# Minibinder design against cytochrome c556

The target was cytochrome c556 from Paenochrobactrum.

Target sequence: MRKFLMISTALALFSGIAHADVIEDRKAIMKDIGKSVGVMGAMMKGEAPFDSEKAIEALKTIQVSADKYDPVALFPEGSDKGGETEAAPAIWQNMEDFTAHVNKFREDAAKAATATPQDLDQLKPVFQQVAANCSACHEIYRIKK

Starting binder sequence: SEEEREKVVEEMEDLLENFNDDPQEAIEKFKALVEENPEEVYEYLKENFGDYGAFDFEDEEFKENFKEEILKYSEEQLEDLLFVLRTLYML

Folding the sequences together gives this model.
């Protein structure tokens, strides 16, 4: 009886510790996306001059980050715990829909990565189309701060 | 003050969350916050968005002139700014 309880308790603690790495991995991917958003944002609001090469690189970096964001690998059962995470339990209640949102983001990021915006008027609609995925997914699947 | 900081946090989060529903209302709320609590808004932006490179928080001239610089923005520039901030907030 006590041996089984200790094993169960140890497994729960071990599972929590095992999830810390995936939580940090998915947060790091989102931080990289945020830096690409920031680069383009500085151009769009006039803080930095428009730079086509930096805009193209930022869009391609979002595609690379989106391709790393694998729901199966990064959202194992129970990984709403075991670290500092804003992942909502709804992800695991609706994994098929969550995965569909991630796939939509990947598709939109891939389309955006083929763009070669030459000015802000060309950059804005490309950026807005890929960026709309952030709120569409996170309104459902991220815990509000 | 702590109360003013907490007020700014709550109102910034509200306007960013609701930006898509009514962008003009979000712009007006943001302008009012900058007008009434410029230091707290500056610190909110630095704390929550400083790592993304959308603002140059190392620029002392930007810091000293934050209120005046933001309030000179056109409505289009404010809309673009808030769209970017909402995008980063929703990450």
């Amino acid at each position: 009886m006590r041996k089984f309880l200790m094993i169960s308790t140890a497994l729960a603690l071990f599972s929590g510790i095992a999830h810390a790495d995936v939580i940090e991995d998915r947060k790091a991917i989102m931080k990289d996306i945020g830096k690409s958003v920031g680069v383009m944002g500085a151009m769009m609001k006039g803080e930095a001059p428009f730079d086509s090469e930096k805009a193209i690189e930022a869009l391609k970096t979002i595609q690379v980050s989106a391709d790393k964001y694998d729901p199966v690998a990064l959202f194992p059962e129970g990984s709403d715990k075991g670290g500092e995470t804003e992942a909502a339990p709804a992800i695991w209640q609706n994994m098929e829909d969550f995965t569909a949102h991630v796939n939509k983001f990947r598709e939109d990021a891939a389309k955006a990565a083929t763009a070669t915006p030459q000015d802000l008027d060309q950059l804005k609609p490309v950026f807005q189309q890929v960026a709309a995925n952030c709120s569409a997914c996170h309104e459902i699947y991220r815990i509000k701060k | 003050s702590e109360e003013e900081r907490e007020k700014v946090v709550e109102e910034m989060e509200d306007l960013l969350e609701n930006f898509n529903d009514d962008p003009q209302e979000a712009i007006e709320k943001f302008k009012a916050l900058v007008e009434e609590n410029p230091e707290e808004v500056y610190e909110y932006l630095k704390e929550n968005f400083g790592d993304y490179g959308a603002f140059d928080f190392e620029d002392e001239e930007f810091k000293e002139n934050f209120k005046e610089e933001i309030l000179k923005y056109s409505e289009e520039q404010l809309e673009d700014l808030l769209f970017v901030l909402r995008t980063l907030y929703m990450l």

All structures were computer models, and every effect on binding was predicted from their interfaces rather than measured.

1. The first candidate carried F83V/Y89W/L91Q, near the binder's C-terminus. In helix 5, F83 had rested against target F127, Q128 and A131. Y89 and the terminal L91 had backbone hydrogen bonds to target R142, and L91 also touched target I33 and C134. Swapping in these replacements was predicted to leave a weaker binder, so the starting design remained the parent. No reliable binding geometry emerged. Shrinking one hydrophobic side chain and making another polar may have cost packing, but the three effects could not be separated.

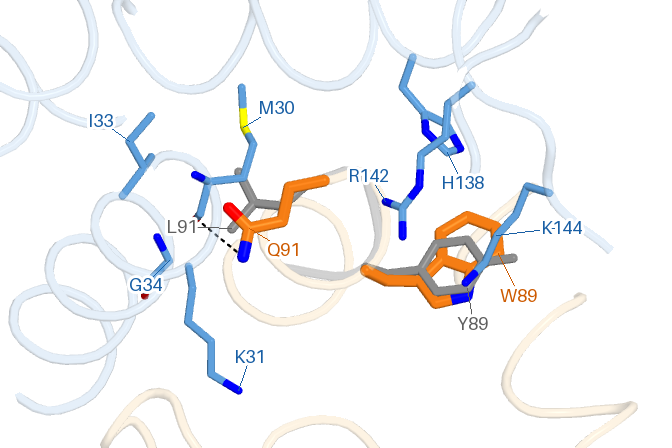
L91Q and Y89W near target M30, I33, H138 and R142, with old side chains in gray, new ones in orange and target residues in blue. In every panel, a dashed line is a polar contact in that particular model; the discussion ignores those that don't recur across predictions.

2. N48S/L88M/M90A altered helices 3 and 5. N48 had only grazed target K145, and L88 had lain against target G34 and V37. M90 had touched target C134, S135, H138 and E139, with a backbone hydrogen bond to H138. For this candidate, the computed strength of binding shrank. The binder could not be placed with confidence. Alanine could hardly have covered the surface that M90 did, although the other replacements may have contributed.

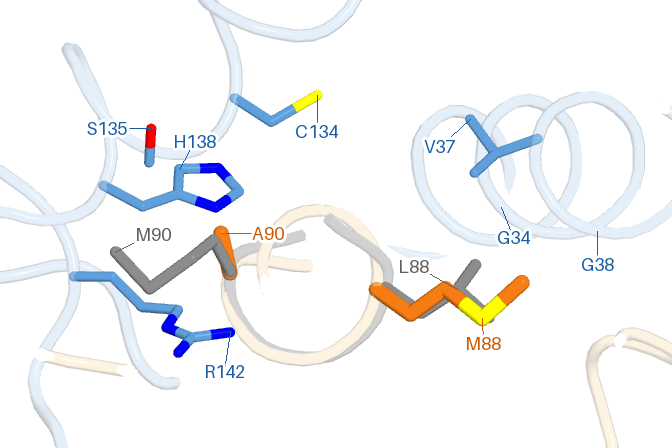
M90A and L88M with target G34, V37, C134, S135 and H138.

3. F83L alone replaced the helix 5 ring that contacted target F127, Q128 and A131. Applied to the parent, it was roughly neutral for predicted binding and was not kept. Leucine held on to target F127 and Q128 but lost A131. Meanwhile, binder T87 reached target F127, and binder L91 gained a backbone hydrogen bond to target H138. This patch apparently did not require an aromatic ring.

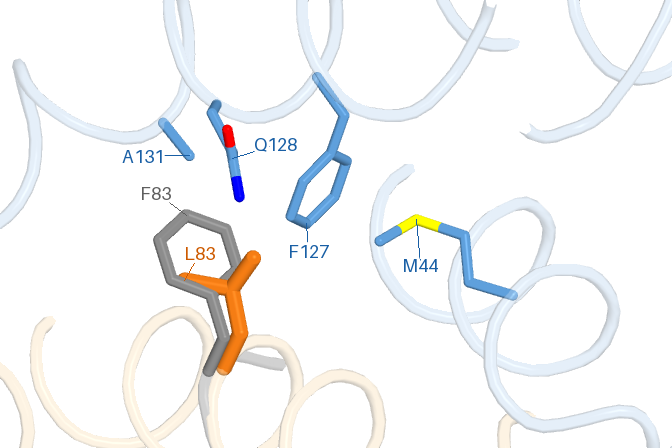
F83L beside target M44, F127, Q128 and A131.

4. G53F/D80E/F83W enlarged one loop residue and two in helix 5. G53 had brushed target G38 and A42, D80 had formed a salt bridge with target K124, and F83 had covered the patch around target F127. Predicted affinity went down sharply, and no dependable complex was obtained. The added bulk may have kept the surfaces from meeting, though no single replacement could be blamed.

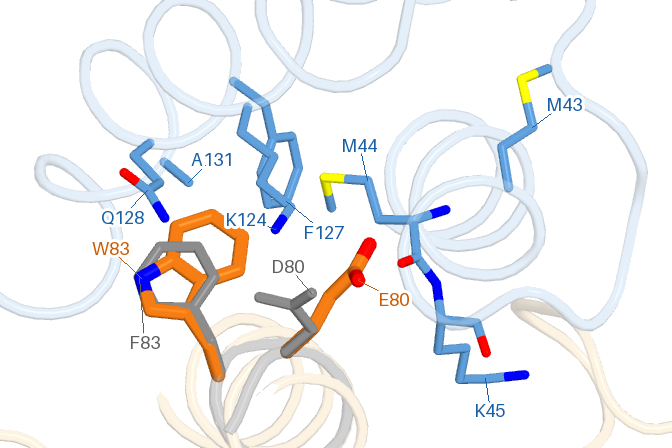
F83W and D80E, laid onto the parent's pose, near target M44, K124, F127 and Q128.

5. N48V changed the helix 3 residue that had marginal contact with target K145. With this replacement, the complex was expected to be about as stable as before, and the parent was retained. Valine made no consistent target contact, and the hydrogen bond from binder Y73 to target E47 disappeared. Neither interaction seemed to have contributed much.

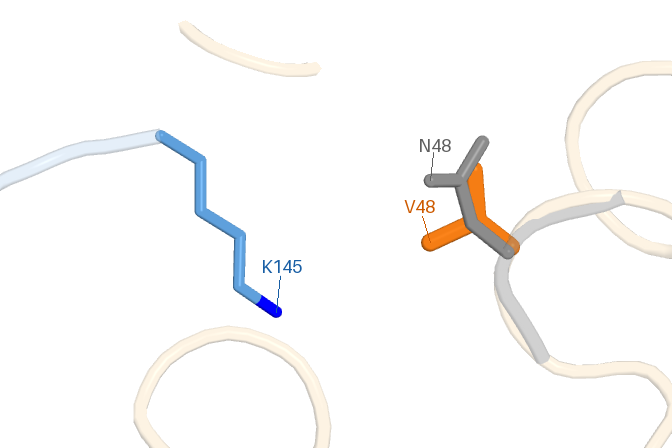
N48V and target K145.

6. N20T/D51W/F83D spanned helix 1, a loop and helix 5. N20 had skimmed target S135, D51 had formed a salt bridge with target K31, and F83 had met target F127, Q128 and A131. Modelled with the target, the candidate seemed a far weaker binder, and it had no well-defined position. Plausible causes were the removal of the charge paired with target K31 and the arrival of a carboxylate at a largely nonpolar patch.

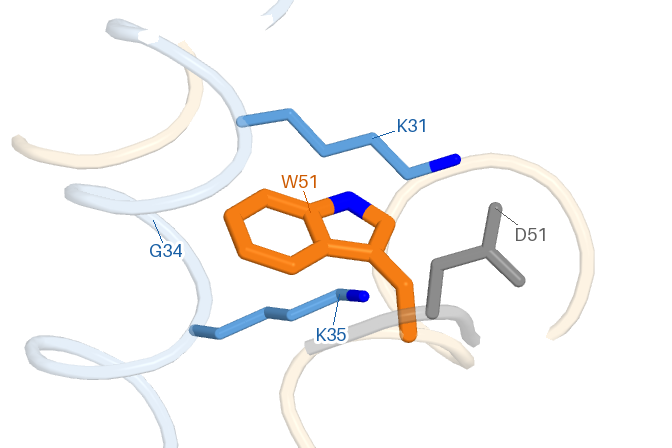
D51W, superimposed on the parent's pose, with target K31, G34 and K35.

7. V84F replaced the helix 5 valine that sat against target G41. Swapping in phenylalanine left a much weaker binder in the prediction, with no convincing docked arrangement. Glycine has no side chain and lets a neighboring helix approach closely. Valine probably suited that narrow gap, whereas the ring would have pushed the helices apart.

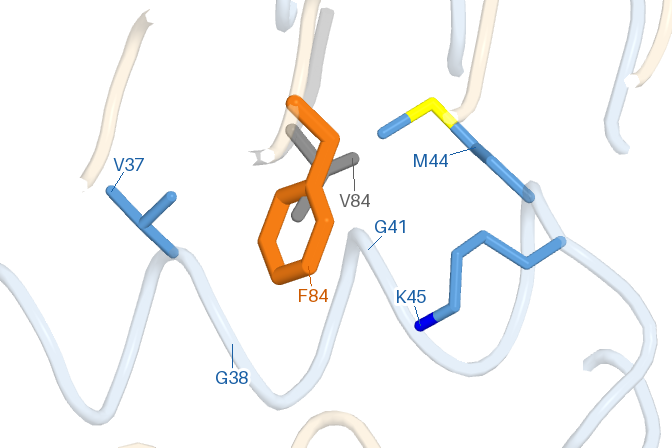
V84F among target V37, G38, G41, M44 and K45.

8. F62I/F83L/L88M combined replacements in helices 4 and 5. F62 had no regular target contact, F83 had touched target F127, Q128 and A131, and L88 had touched target G34 and V37. Applied to the parent, the set strongly disfavored predicted binding, and the binder's placement became uncertain. Since F83L alone had been about neutral, suspicion fell on F62I, L88M or the combination. F62I might have disturbed the binder's own fold, and methionine might have fitted less snugly than leucine.

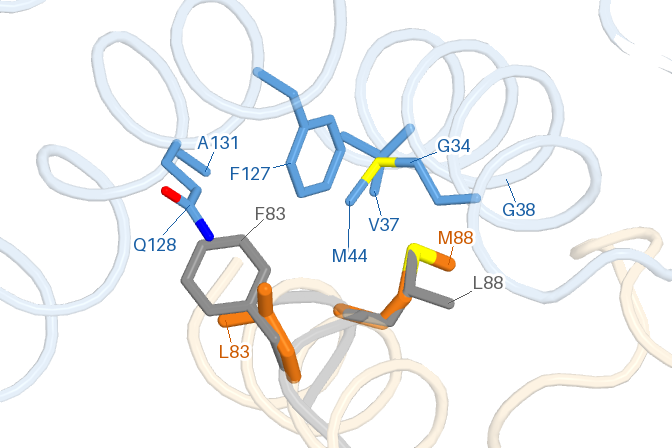
F83L and L88M with target G34, V37, F127 and Q128.

9. A54L lengthened a loop residue whose contact had been a backbone hydrogen bond to target K45. Predicted affinity went up, and this candidate became the parent. Leucine kept that bond and added packing against target G41 and K45. Elsewhere, binder Q77 gained a hydrogen bond to the backbone of target K45, while binder L91 gained contact with target M30 and a backbone hydrogen bond to target H138. Leucine likely filled spare room between the glycine and the hydrocarbon stem of the lysine.

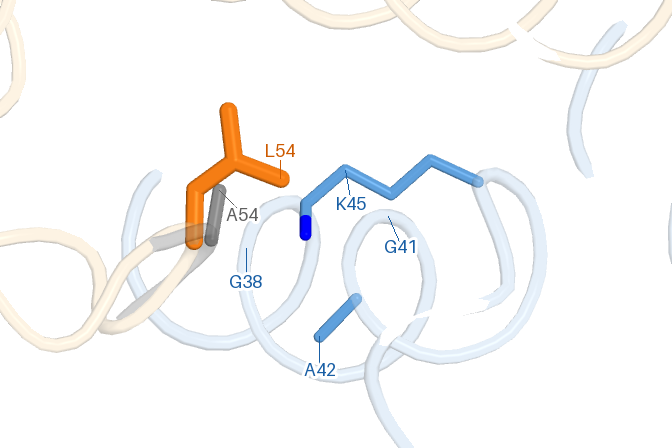
A54L beside target G38, G41, A42 and K45.

10. E17H/Y52V/L81F was made on the A54L parent. There, E17 in helix 1 had scarcely reached target K144, loop residue Y52 had lain across target G34 and K35, and L81 in helix 5 had leaned on target K45. With these replacements, the complex was expected to be less stable. H17 made no lasting contact, V52 touched target G34 and G38 but not K35, and F81 still met target K45. Losing the tyrosine's broad face was one possible cause, though this candidate did not isolate it.

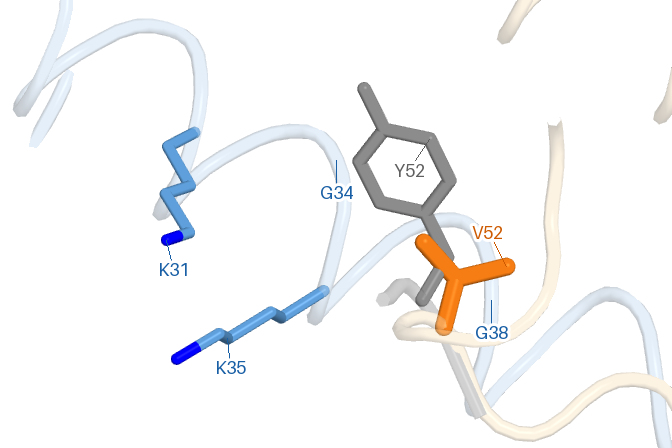
Y52V with target K31, G34, K35 and G38.

11. E17R/L88A/M90I changed helices 1 and 5. E17 had lightly touched target K144, and L88 had covered target G34 and V37. In this parent, M90 had contacted target S135 and E139, with backbone hydrogen bonds to H138 and R142. The modelled candidate appeared to bind far more weakly and gave no trustworthy interface. Alanine may have left a gap, and isoleucine, which branches close to the backbone, may have been unable to follow methionine's path.

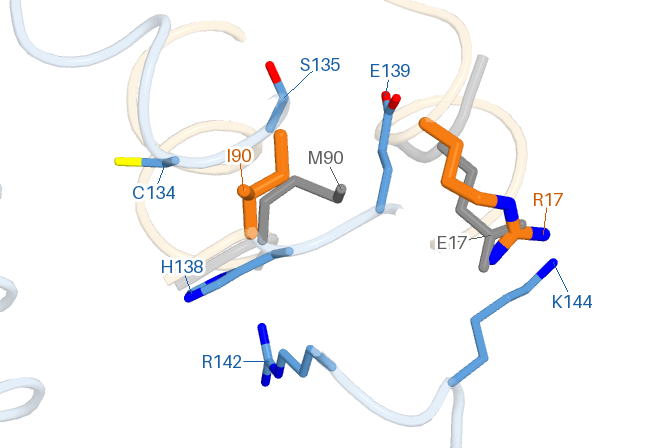
M90I and E17R near target S135, H138, E139, R142 and K144.

12. E76R/T87M/L91I altered helix 5 and the terminal residue. E76 had formed a salt bridge with target K124, and T87 had touched target V37. L91 had nestled against target M30 and I33, with a backbone hydrogen bond to H138. Swapping these in was predicted to leave a far weaker binder. No clear binding mode was found. Repulsion between arginine and target K124, or crowding by the longer side chain at binder position 87, could have been responsible.

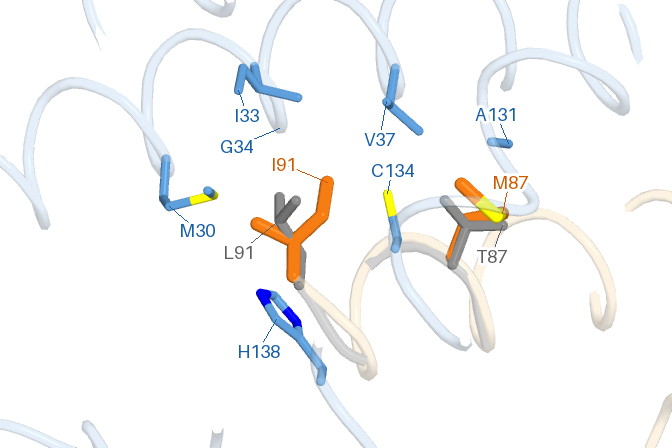
L91I and T87M with target M30, I33, V37, A131 and H138.

13. E76A/L88F/L91A fell in the same region. E76 had paired with target K124, L88 had met target G34 and V37, and L91 had met target M30 and I33. The computed strength of binding shrank greatly, and the complex could not be modelled reliably. A ring may have been too bulky opposite target G34, while the alanines removed a charge partner and a hydrophobic anchor. Their individual shares were unknown.

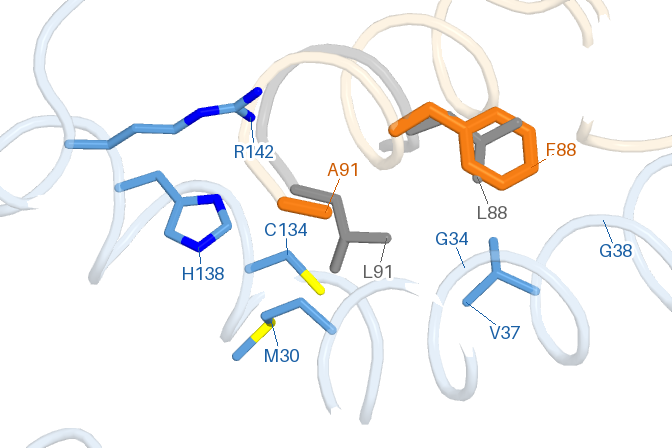
L91A and L88F near target M30, G34, V37 and H138.

14. E69I/D80N/F83L involved helices 4 and 5. E69 had no persistent target contact, D80 had formed a salt bridge with target K124, and F83 had touched target F127, Q128 and A131. Applied to the parent, the set favored predicted binding, and all three replacements were carried forward. N80 packed against target M44 and K124, hydrogen bonding to K124 and to the backbone of M44. L83 touched target K124, F127 and Q128, binder T87 gained target F127 and A131, and I69 stayed out of the interface. The salt bridges from binder E76 and R86 to target K124 and E139, respectively, were lost, as was binder M90's backbone bond to target R142. Binder E76 also came near the like-charged target D121. Unlike aspartate, asparagine can donate a side-chain hydrogen bond to a backbone carbonyl, which may have helped outweigh those costs, but D80N was not tested alone.

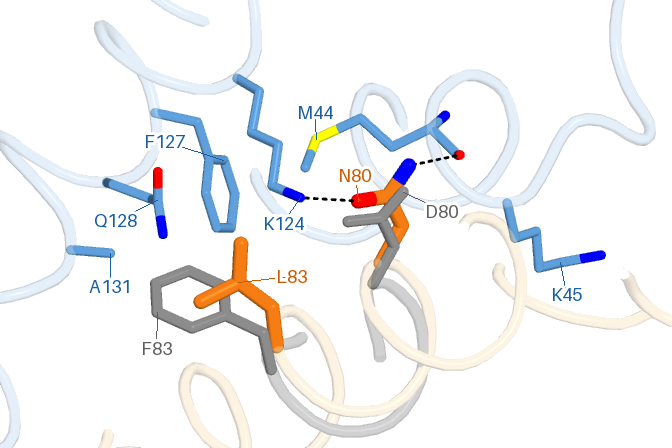
F83L and D80N with target M44, K124, F127 and Q128.

15. S1G/E75D/E79D trimmed the N-terminal residue and two acidic side chains in helix 5. S1 and E75 had no stable target contacts, while E79 had a salt bridge with target K124. Predicted affinity went up, making this candidate the parent. D79 kept the salt bridge, and G1 and D75 still made no regular contact. The contacts did not explain the gain.

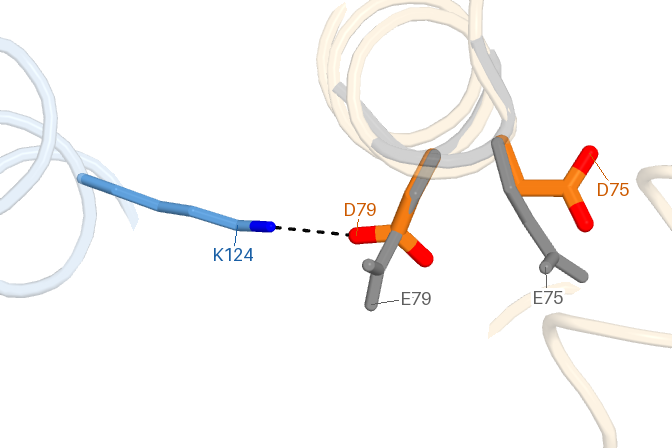
E79D and E75D with target K124.

16. Y52K replaced the loop tyrosine lying over target G34 and K35. With lysine there, the complex was expected to be much less stable. K52 made only glancing contact with target G34, G38 and V39. A flat ring probably covered this shallow surface better than a flexible chain could, and a positive charge near target K31 and K35 may have added repulsion. The loss in candidate 10, which included Y52V, was consistent with a need for broad coverage.

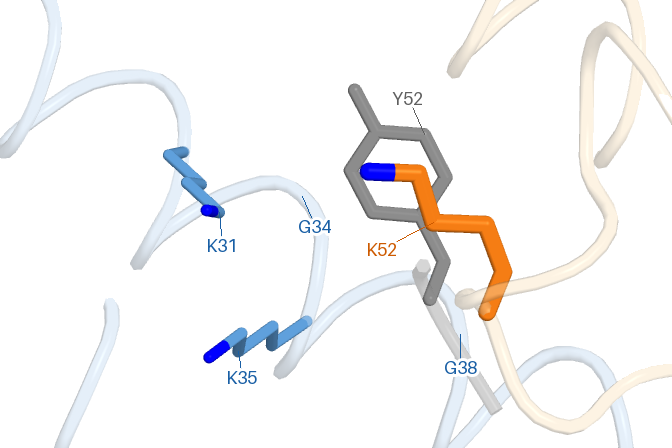
Y52K beside target K31, G34, K35 and G38.

17. L54Y/R86K/L88R changed the same loop and helix 5. L54 had packed against target G41 and K45, with a backbone hydrogen bond to the latter. R86 had just brushed target S135 and E139, and L88 had rested on target G34 and V37. Modelled with the target, this candidate seemed a much weaker binder, and its orientation was unresolved. Arginine may have buried a charge against a nonpolar surface, and tyrosine may have overfilled the space that leucine occupied.

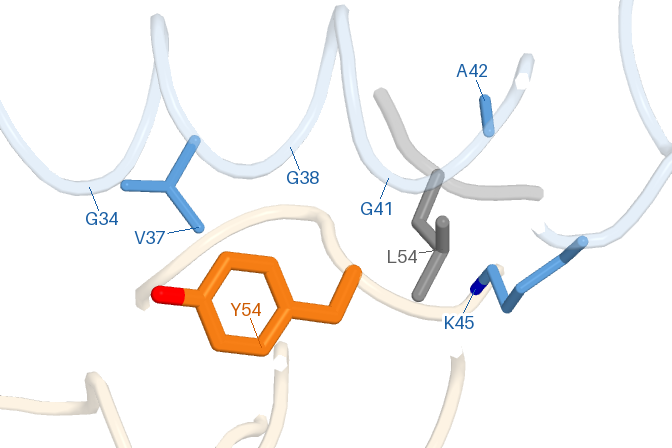
L54Y among target G38, G41, A42 and K45.

18. N80V replaced the helix 5 asparagine that hydrogen bonded to target K124 and the backbone of target M44. Swapping in valine was predicted to leave a far weaker binder, so the parent was kept. V80 still touched both residues but made neither hydrogen bond. Binder L83 lost contact with target K124, binder V84 lost target M44, and binder E76 no longer sat close to target D121. The amide's bonds had probably helped seat the helix, a job that nonpolar contact alone did not do.

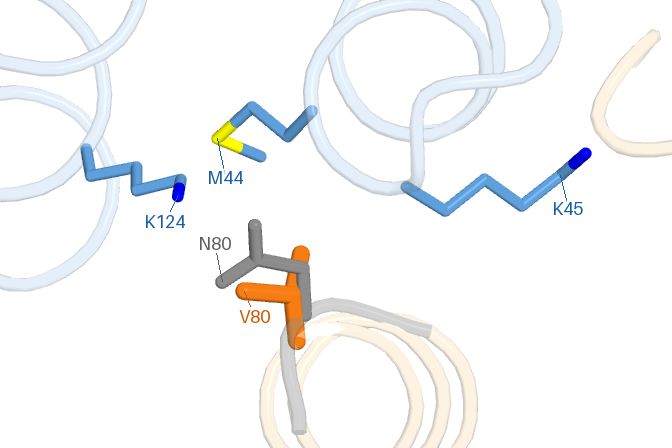
N80V with target M44, K45 and K124.

The best design overall was candidate 15, which carried S1G/A54L/E69I/E75D/E79D/D80N/F83L. It was predicted to bind far better than the starting design, and its interface was modelled with confidence.

Final binder sequence: GEEEREKVVEEMEDLLENFNDDPQEAIEKFKALVEENPEEVYEYLKENFGDYGLFDFEDEEFKENFKEIILKYSDEQLDNLLLVLRTLYML

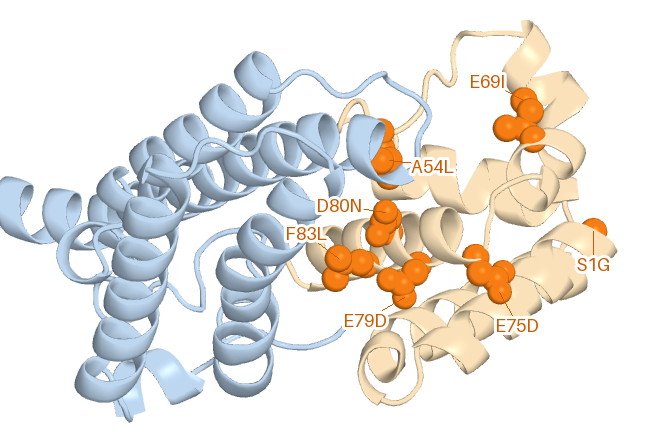
The whole final complex, with the target in pale blue, the binder in pale orange and the side chains that differ from the start as orange spheres.

The predictions favored a binder that laid helix 5 and the loop at positions 51 to 55 against the target's glycine-rich helical face (G34, G38 and G41) and the neighboring stretch from target K124 to R142. In the binder's loop, single replacements supported a broad ring at 52 and leucine rather than alanine at 54. In helix 5, they supported a hydrogen-bonding amide over valine at 80, a compact side chain at 84, and either leucine or phenylalanine at 83.

The favored design also kept small T87 and hydrophobic L88, M90 and L91, with backbone hydrogen bonds from its tail to target H138 and R142. Binder D51 and D79 paired with target K31 and K124, respectively. Evidence for these positions was less direct, because they were changed only in combinations.

The clearest things to avoid, by prediction, were a bulky ring at binder position 84, lysine at 52 and a nonpolar residue at 80. Every combination that altered binder position 88, 90 or 91 also lowered computed binding, so the predictions favored leaving that end of the binder intact.